User: The target is a DUF4249 family protein from Bacteroidia, possibly just one domain of it. Where does this 63-residue minibinder sit?

Target: MMIKTLKLFLLTTLIFITGCNGDVFVDDFLPGGHEEITISENDNIKEINFKSDNWNLYNVVCEKDYLFANAYTLDGELTHLPFDEKELGTVHYTSDYIDFYVEKVSGNKLKVTLNENLHNENAELLIIVGNEYKQEYIKMVLAPTSKYQIDSVVYDWGKFEIYEGNLKEMENLIVYNKFSSSPVTIKVYPFRKSTHEISFYDPTLTWDKEVFSRLFGIPLPEIIIPDIVDSKPVLNETKVTFGIRNQQLKTDLDKELFVDVTIDGFDNRKISVFNLVRIYTVPYSIYLSNAKTGKHRIFKGVLHSEEPIDYLILKQVLDEN

Starting binder: KVPVVTGGDDLEDQLEFLEKLIKYQKKKIKKNKDDDDEREKDKEILKLLKEAYKEVEEELEKQ

Folding the sequences together gives this model.
């Protein structure tokens, strides 16, 4: 909602540009209507030629994102939009997913250079140019570009923590056998509901498959996480998907394992089924790069693992009456 | 009949397993002193472990 409102506000504000100048007889600085111009990764530079030099670049807006703009003179000094009259320069437009440049390379030419469009579809730009007498709009389409890949995962072993005695109650049931002389035997399956749970904690990320697919494409990348050998972390071949905050791994536990539990005659018991759970946490740093653009990113968070490794079944005496 | 404990039929192994769990549970209760609901659950589990330990100990003494 706010992004759509901001885009409308920016467009409306730019339309209010009016004034008087000595160029009243040069109405068209562009050819008539513009065809849609598409920029892609493999053809990432497009030029727009103008009939005259009596115009300025006012701004560029994007339908999909709010853009942050940094404008520079030819000497690399920070400046503003619109540029001063007849001044040349470059504007660097960025968002979380988009990166491109617009250069006023001469009085009658703009050059657009696409660096990055991580959206999974085309992103439409509206280039706003004008003078005191009129504004013109040039539609341009950015095709999707190459995605990031994970270069490495680094764990902070100095902050690795492990807890191997935690009991998790999986289920309980009550067997009322107080008024029968016959013992009752039930089958209890201690691992049938057991899951090995993996969680990522990084509050700076939106843990949404669509959001992560913009960064990495599909399928989402896998990373190796620690196994535990003799209470110590070891990096073997255990993989999880990065981009899914909470996920379950297969366990080696036999889900068909059962224990016969007998309640004697004239006895009431509560049967409590626990799993013994191994828990670890470890901070991570995940290093990414985009091979086409040379850009890098780092994600830092905490990995949490909760793995059932054994069971405990307890029979509790219930009070009389 | 004694509590069922994973890992075997040897009552001495069951006592050792329960002793380790009791030690861990006591440390967990001490660490979680600021969460009344969590600590009450942990205390209930500790009581169950101690009761199980006593029952296994009594059964072992009959052998």
């Amino acid at each position: 909602m706010m992004i759509k409102t901001l885009k409308l506000f920016l467009l409306t504000t730019l339309i209010f540009i009016t004034g008087c100048n000595g160029d009243v007889f040069v109405d068209d600085f562009l050819p008539g209507g513009h065809e849609e111009i598409t920029i892609s990764e493999n053809d990432n530079i497009k030029e727009i030629n103008f009939k005259s030099d009596n115009w300025n670049l006012y701004n560029v807006v994007c339908e999909k994102d709010y853009l942050f703009a940094n404008a520079y003179t030819l000497d690399g000094e920070l400046t503003h939009l619109p540029f001063d009259e007849k001044e040349l320069g470059t504007v660097h437009y960025t968002s979380d997913y988009i990166d491109f440049y617009v250069e006023k390379v001469s009085g009658n030419k703009l050059k657009v250079t696409l660096n990055e469009n991580l959206h999974n579809e085309n992103a439409e730009l509206l280039i706003i140019v004008g003078n005191e007498y009129k504004q013109e709009y040039i539609k341009m389409v950015l095709a999707p570009t190459s995605k990031y890949q994970i270069d490495s995962v680094v764990y902070d072993w100095g902050k690795f923590e492990i807890y191997e005695g935690n009991l998790k109650e999986m289920e309980n049931l009550i067997v009322y056998n107080k008024f029968s002389s016959s013992p009752v035997t039930i089958k209890v399956y201690p691992f049938r509901k057991s899951t090995h749970e993996i969680s990522f904690y990084d509050p700076t990320l939106t843990w949404d498959k669509e959001v992560f697919s913009r960064l990495f494409g599909i399928p989402l990348p896998e990373i190796i996480i620690p196994d535990i050998v003799d209470s110590k972390p070891v990096l073997n071949e255990t993989k999880v998907t990065f981009g899914i905050r909470n996920q379950q791994l297969k366990t080696d536990l036999d889900k068909e394992l059962f224990v016969d539990v007998t309640i004697d005659g004239f006895d009431n018991r509560k049967i409590s089924v626990f799993n013994l759970v191994r828990i670890y946490t470890v901070p991570y740093s995940i290093y990414l790069s985009n091979a086409k653009t040379g850009k890098h990113r780092i994600f830092k968070g905490v990995l949490h693992s909760e793995e059932p490794i054994d069971y405990l079944i307890l029979k509790q005496v219930l009070d009389e009456n | 009949k004694v509590p069922v404990v994973t890992g075997g039929d040897d009552l001495e192994d069951q006592l050792e397993f329960l002793e380790k769990l009791i030690k861990y549970q006591k440390k967990k209760i001490k660490k979680n002193k600021d969460d009344d609901d969590e600590r009450e659950k942990d205390k209930e589990i500790l009581k169950l472990l101690k009761e199980a330990y006593k029952e296994v100990e009594e059964e072992l003494e009959k052998q």

Expert: It lies against target strands spanning Y163 to L167, F274 to L276 and D310 to V317, using a short strand and two helices. Residues numbered above 63 here are the target's, and the rest are the binder's. All structures and outcomes are computed, with effects judged by a predicted interface score and unconfirmed by experiment.

User: The first round is V2I+K28V+L48F. V2 grazes K315, K28 hydrogen-bonds to N166, and L48 rests on Q316. What happens?

Expert: The variant is far inferior by the score and cannot be placed reliably. Valine cannot make lysine's side-chain bond, and phenylalanine may crowd its site, but neither effect is isolated.

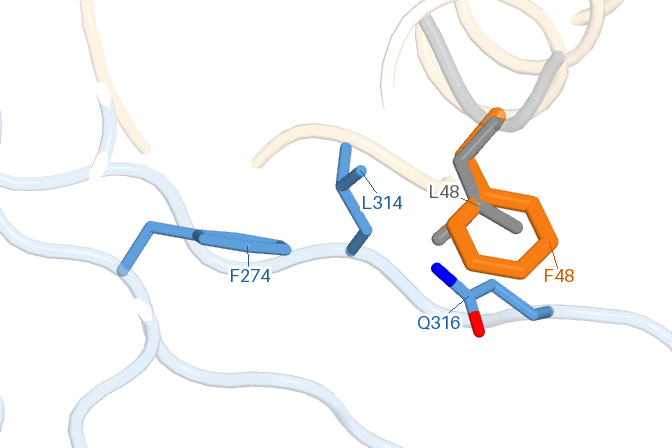
L48F near F274, L314 and Q316, with the old side chain gray, the new one orange and target residues blue. In every panel, a dashed line is a polar contact in that particular model; some don't hold up in repeat predictions, and the text doesn't count them.

User: What about Y24V+K28E+L48F? Y24, in the first helix, lies against Y163, G165 and N166.

Expert: This is predicted to diminish binding greatly, and the pose is uncertain. Removing the ring and reversing a neighboring charge could both matter, as could L48F.

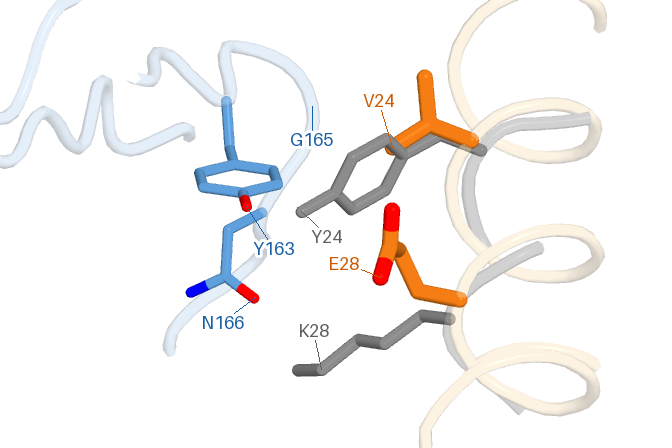
Y24V+K28E overlaid on the earlier pose, beside Y163, G165 and N166.

User: And K1R+K28R+L49V? K1 brushes D264, while L49 contacts L167.

Expert: It is far inferior by the score, with no dependable placement to explain why. All three variants altering K28 fare badly, though each includes other changes.

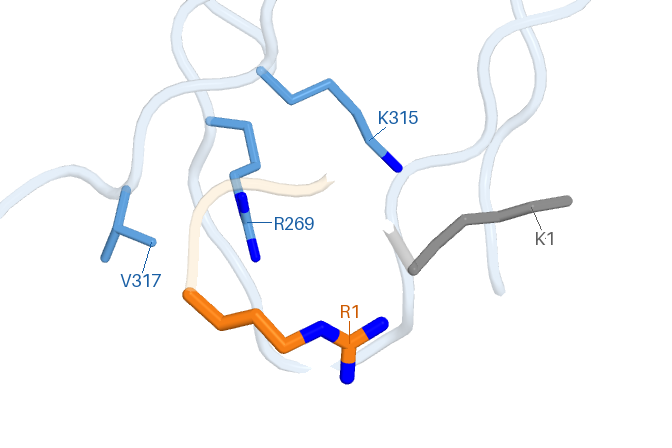
K1R overlaid on the earlier pose, near R269, K315 and V317.

User: Next is V5L+F17Y+L18M. V5 sits on L312, F17 sits on L276, and L18 skims L312.

Expert: The score is essentially unchanged, so the starting design remains the current lead. L5 pairs its backbone with I313, Y17 hydrogen-bonds to Y311's backbone, and M18 stays peripheral. New bonds need not bring a net gain.

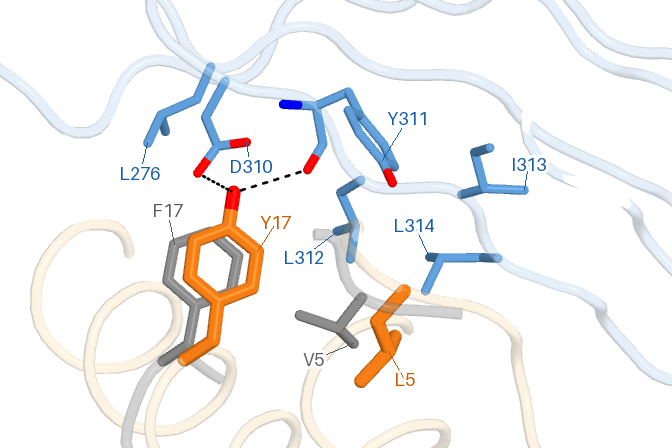
F17Y and V5L with L276 and D310 through L314.

User: How does Y24N do alone, replacing the ring against Y163, G165 and N166?

Expert: It is predicted to diminish binding. N24 touches G165 and makes a backbone hydrogen bond to Y163. K28 now leans on Y163, but K31 loses its bond there. Asparagine probably covers this stretch less well than tyrosine's broad ring.

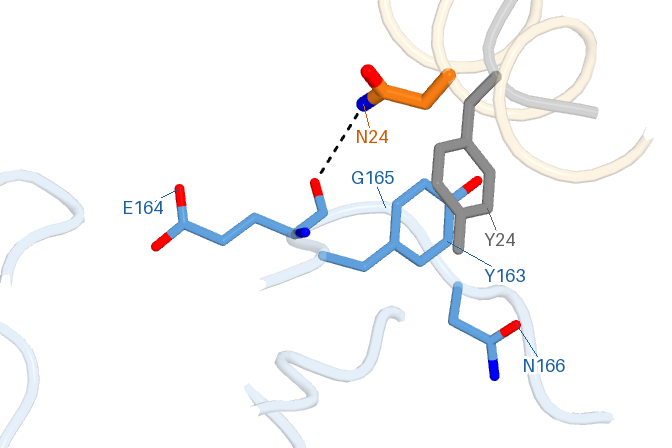
Y24N beside Y163, E164, G165 and N166.

User: What of K1S+P3T+V5I? K1 is near D264, P3 lightly touches I313 and L314, and V5 contacts L312.

Expert: The result is far superior by the score and becomes the current lead. S1, T3 and I5 pair their backbones with V317, K315 and I313, respectively. I5 also packs against V261 and I313, while V2 gains L314, G7 bonds to Y311, and L21 reaches L167.

The binder seems to extend the target's sheet. Replacing proline frees a backbone NH, and threonine and isoleucine both suit strands, though the credit cannot be divided.

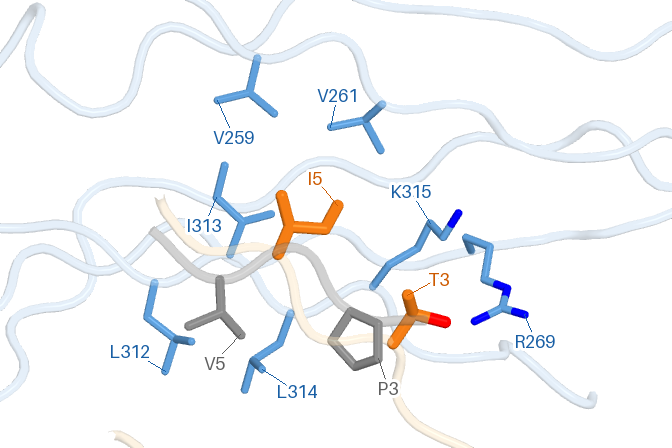
V5I and P3T among V259, V261, R269 and L312 through K315.

User: On that lead, what does S1Q+T6W+Y24T do? S1 and T6 make backbone bonds to V317 and Y311, and Y24 covers E164 and G165.

Expert: Binding is predicted to diminish sharply. Q1 bonds to R269 and merely rests on V317, W6 bonds to D310, and T24 touches G165 and N166. K28 loses N166. Disrupted strand pairing and the missing tyrosine are both plausible causes.

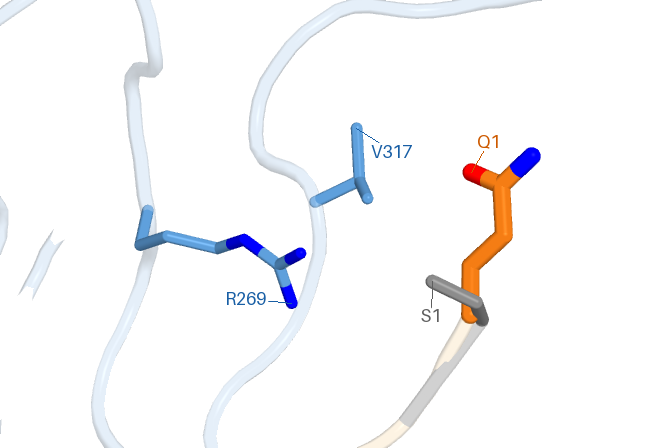
S1Q near R269 and V317.

User: And L48K, where the second helix meets Q316?

Expert: By the score, it is inferior. K48 contacts L314 and Q316, but F17 loses L312 and L21 loses L167. A charge beside nonpolar L314 may unsettle the helices' packing.

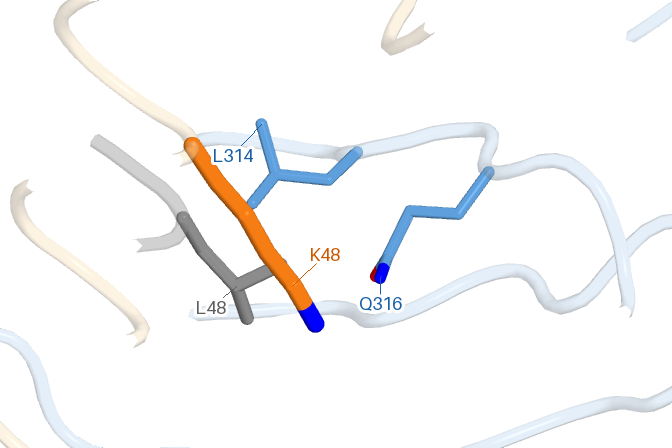
L48K beside L314 and Q316.

User: Consider T3L+V4Q+K31L. T3 pairs with K315, V4 grazes L312 through L314, and K31 has no stable contact now.

Expert: These changes are predicted to diminish binding. L3 meets L312, Q4 meets V259, and L31 meets Y163. Backbone pairing with K315 and I313 passes to V2 and Q4, while S1 loses V317 and I5 trades V261 for L312. The strand appears to slip by one residue into a poorer fit.

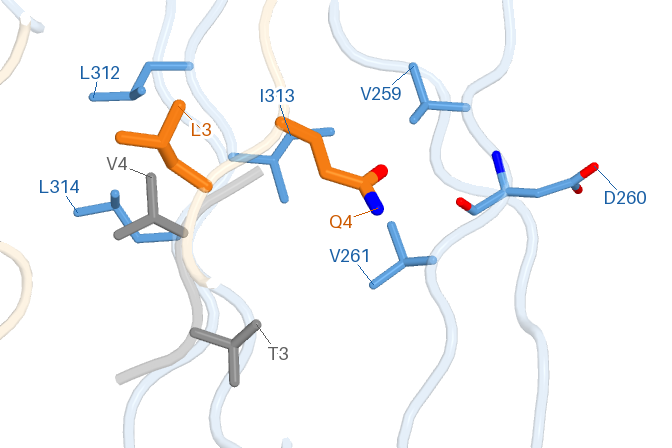
V4Q and T3L near V259 through V261 and L312 through L314, with the old binder overlaid on the new pose.

User: What about T3F+G7A+Y24N? T3 holds K315, G7 makes a backbone bond to Y311, and Y24 covers E164 and G165.

Expert: This combination is far inferior by the score. F3 and A7 keep those bonds, and A7 adds packing on Y311, but N24 keeps only G165 and F17 loses L312. Y24N probably contributes, given its earlier result alone.

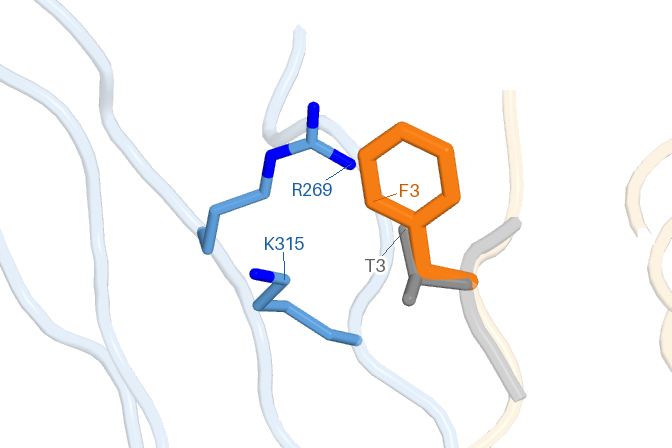
T3F beside R269 and K315.

User: And V2I+K31R+A52V? V2 lies on L314, A52 just reaches it, and K31 is unengaged.

Expert: A large drop in binding is predicted. I2, V52 and L48 all press on L314, I2 also meets Q316, and R31 bonds to Y163, but I45 loses F274. Extra bulk around L314 may displace the second helix.

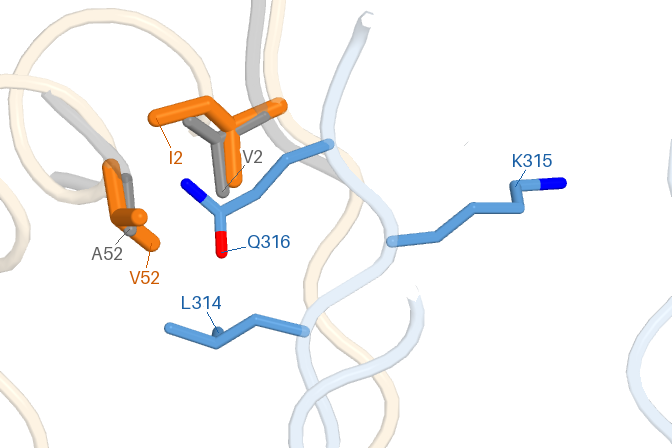
V2I and A52V around L314, K315 and Q316.

User: What does G8Y do? This loop glycine has no lasting target contact.

Expert: It is predicted to boost binding and joins the current lead. Y8 hydrogen-bonds to D310, V4 settles onto L312 and L314, and F17 shifts from L312 to D310. Tyrosine offers the carboxylate a donor, and replacing glycine may also steady the loop.

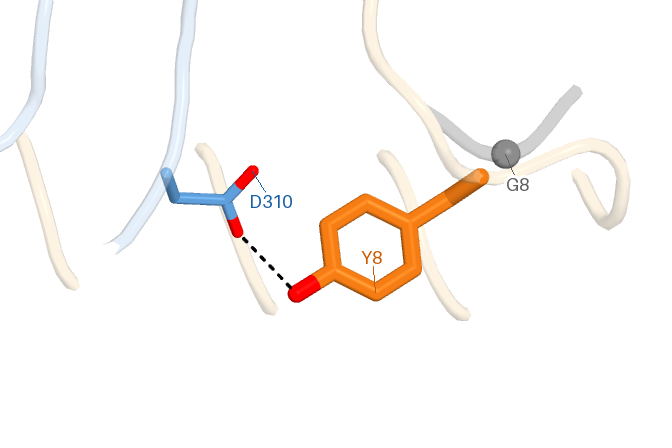
G8Y beside D310.

User: How about L21V, on the patch formed by L167, L276 and L312?

Expert: The score hardly moves, and L21 stays. V21 keeps the same partners, while F17 and L49 gain L312, perhaps compensating for the smaller side chain.

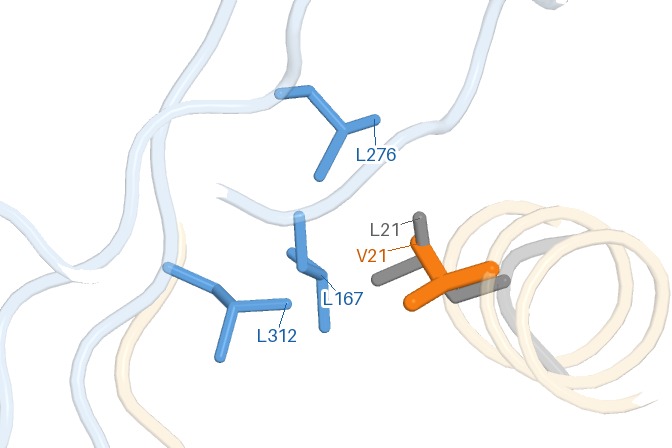
L21V with L167, L276 and L312.

User: And K27R, at a first-helix position without a regular target partner?

Expert: Predicted binding is about the same, so K27 stays. R27 lies against Y163, a contact that may be too exposed to add much.

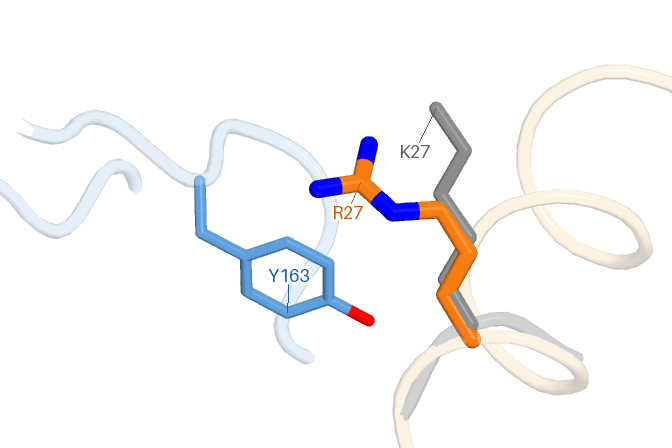
K27R beside Y163.

User: What happens with V2W+Y8H+F17Q? V2 contacts L314, Y8 bonds to D310, and F17 rests on L276 and D310.

Expert: The variant is far inferior by the score. H8 still bonds to D310, but W2 only brushes K315 and Q17 scarcely reaches its partners. L21 gains G165, while S1 loses V317, V4 loses L312, and Y24 loses a backbone bond to Y163. Tryptophan may be too bulky for the strand, and glutamine too polar for L276.

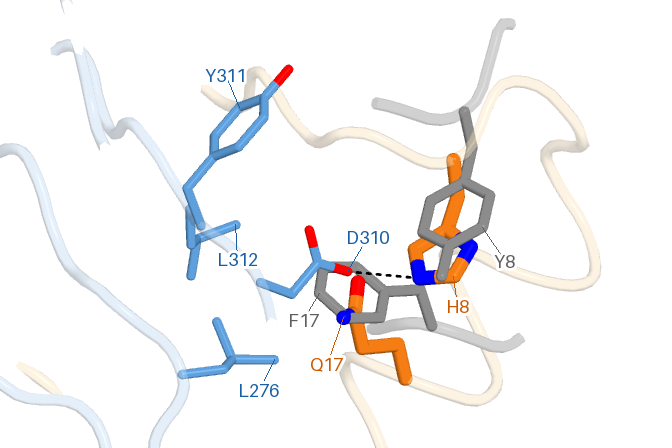
F17Q and Y8H near L276, D310, Y311 and L312.

User: And S1H+F17Y+Q25E? S1 pairs with V317, F17 contacts L276 and D310, and Q25 skims Y163 and L167.

Expert: It is level with the current lead by the score and is not kept. H1 touches V317 without pairing, Y17 keeps D310 and bonds to Y311's backbone, and E25 remains marginal. Small gains and losses may cancel.

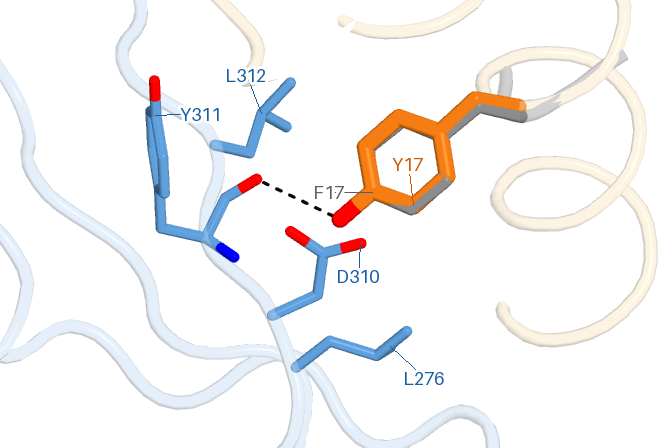
F17Y near L276, D310, Y311 and L312.

User: Which design is best overall?

Expert: The one carrying K1S+P3T+V5I+G8Y, which is far superior to the start by the score and has a confidently predicted interface.

Final binder: SVTVITGYDDLEDQLEFLEKLIKYQKKKIKKNKDDDDEREKDKEILKLLKEAYKEVEEELEKQ

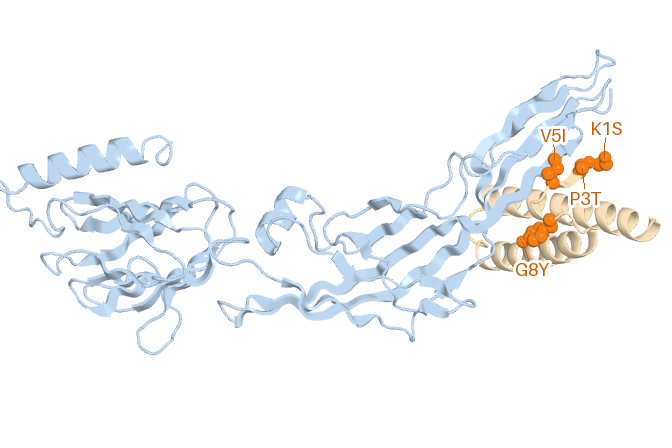
The final complex, with the target pale blue, the binder pale orange and side chains differing from the start as orange spheres.

User: What does this target want from a binder?

Expert: The predictions favor a strand pairing with I313, K315 and V317, with threonine at binder position 3 and compact nonpolar residues at 2, 4 and 5. In the following loop, they favor backbone bonds to Y311 and tyrosine at 8, facing D310.

On the helices, they favor an aromatic ring at 17, leucine or valine at 21, and tyrosine at 24. Nonpolar I45, L48 and L49 cover F274, L314 and L167, and K28 is worth keeping for N166, though it is never changed alone.

They disfavor smaller residues at 24 and lysine at 48. Changes made in combination also caution against proline in the strand, shifting the strand's pairing, crowding L314 and putting glutamine at 17.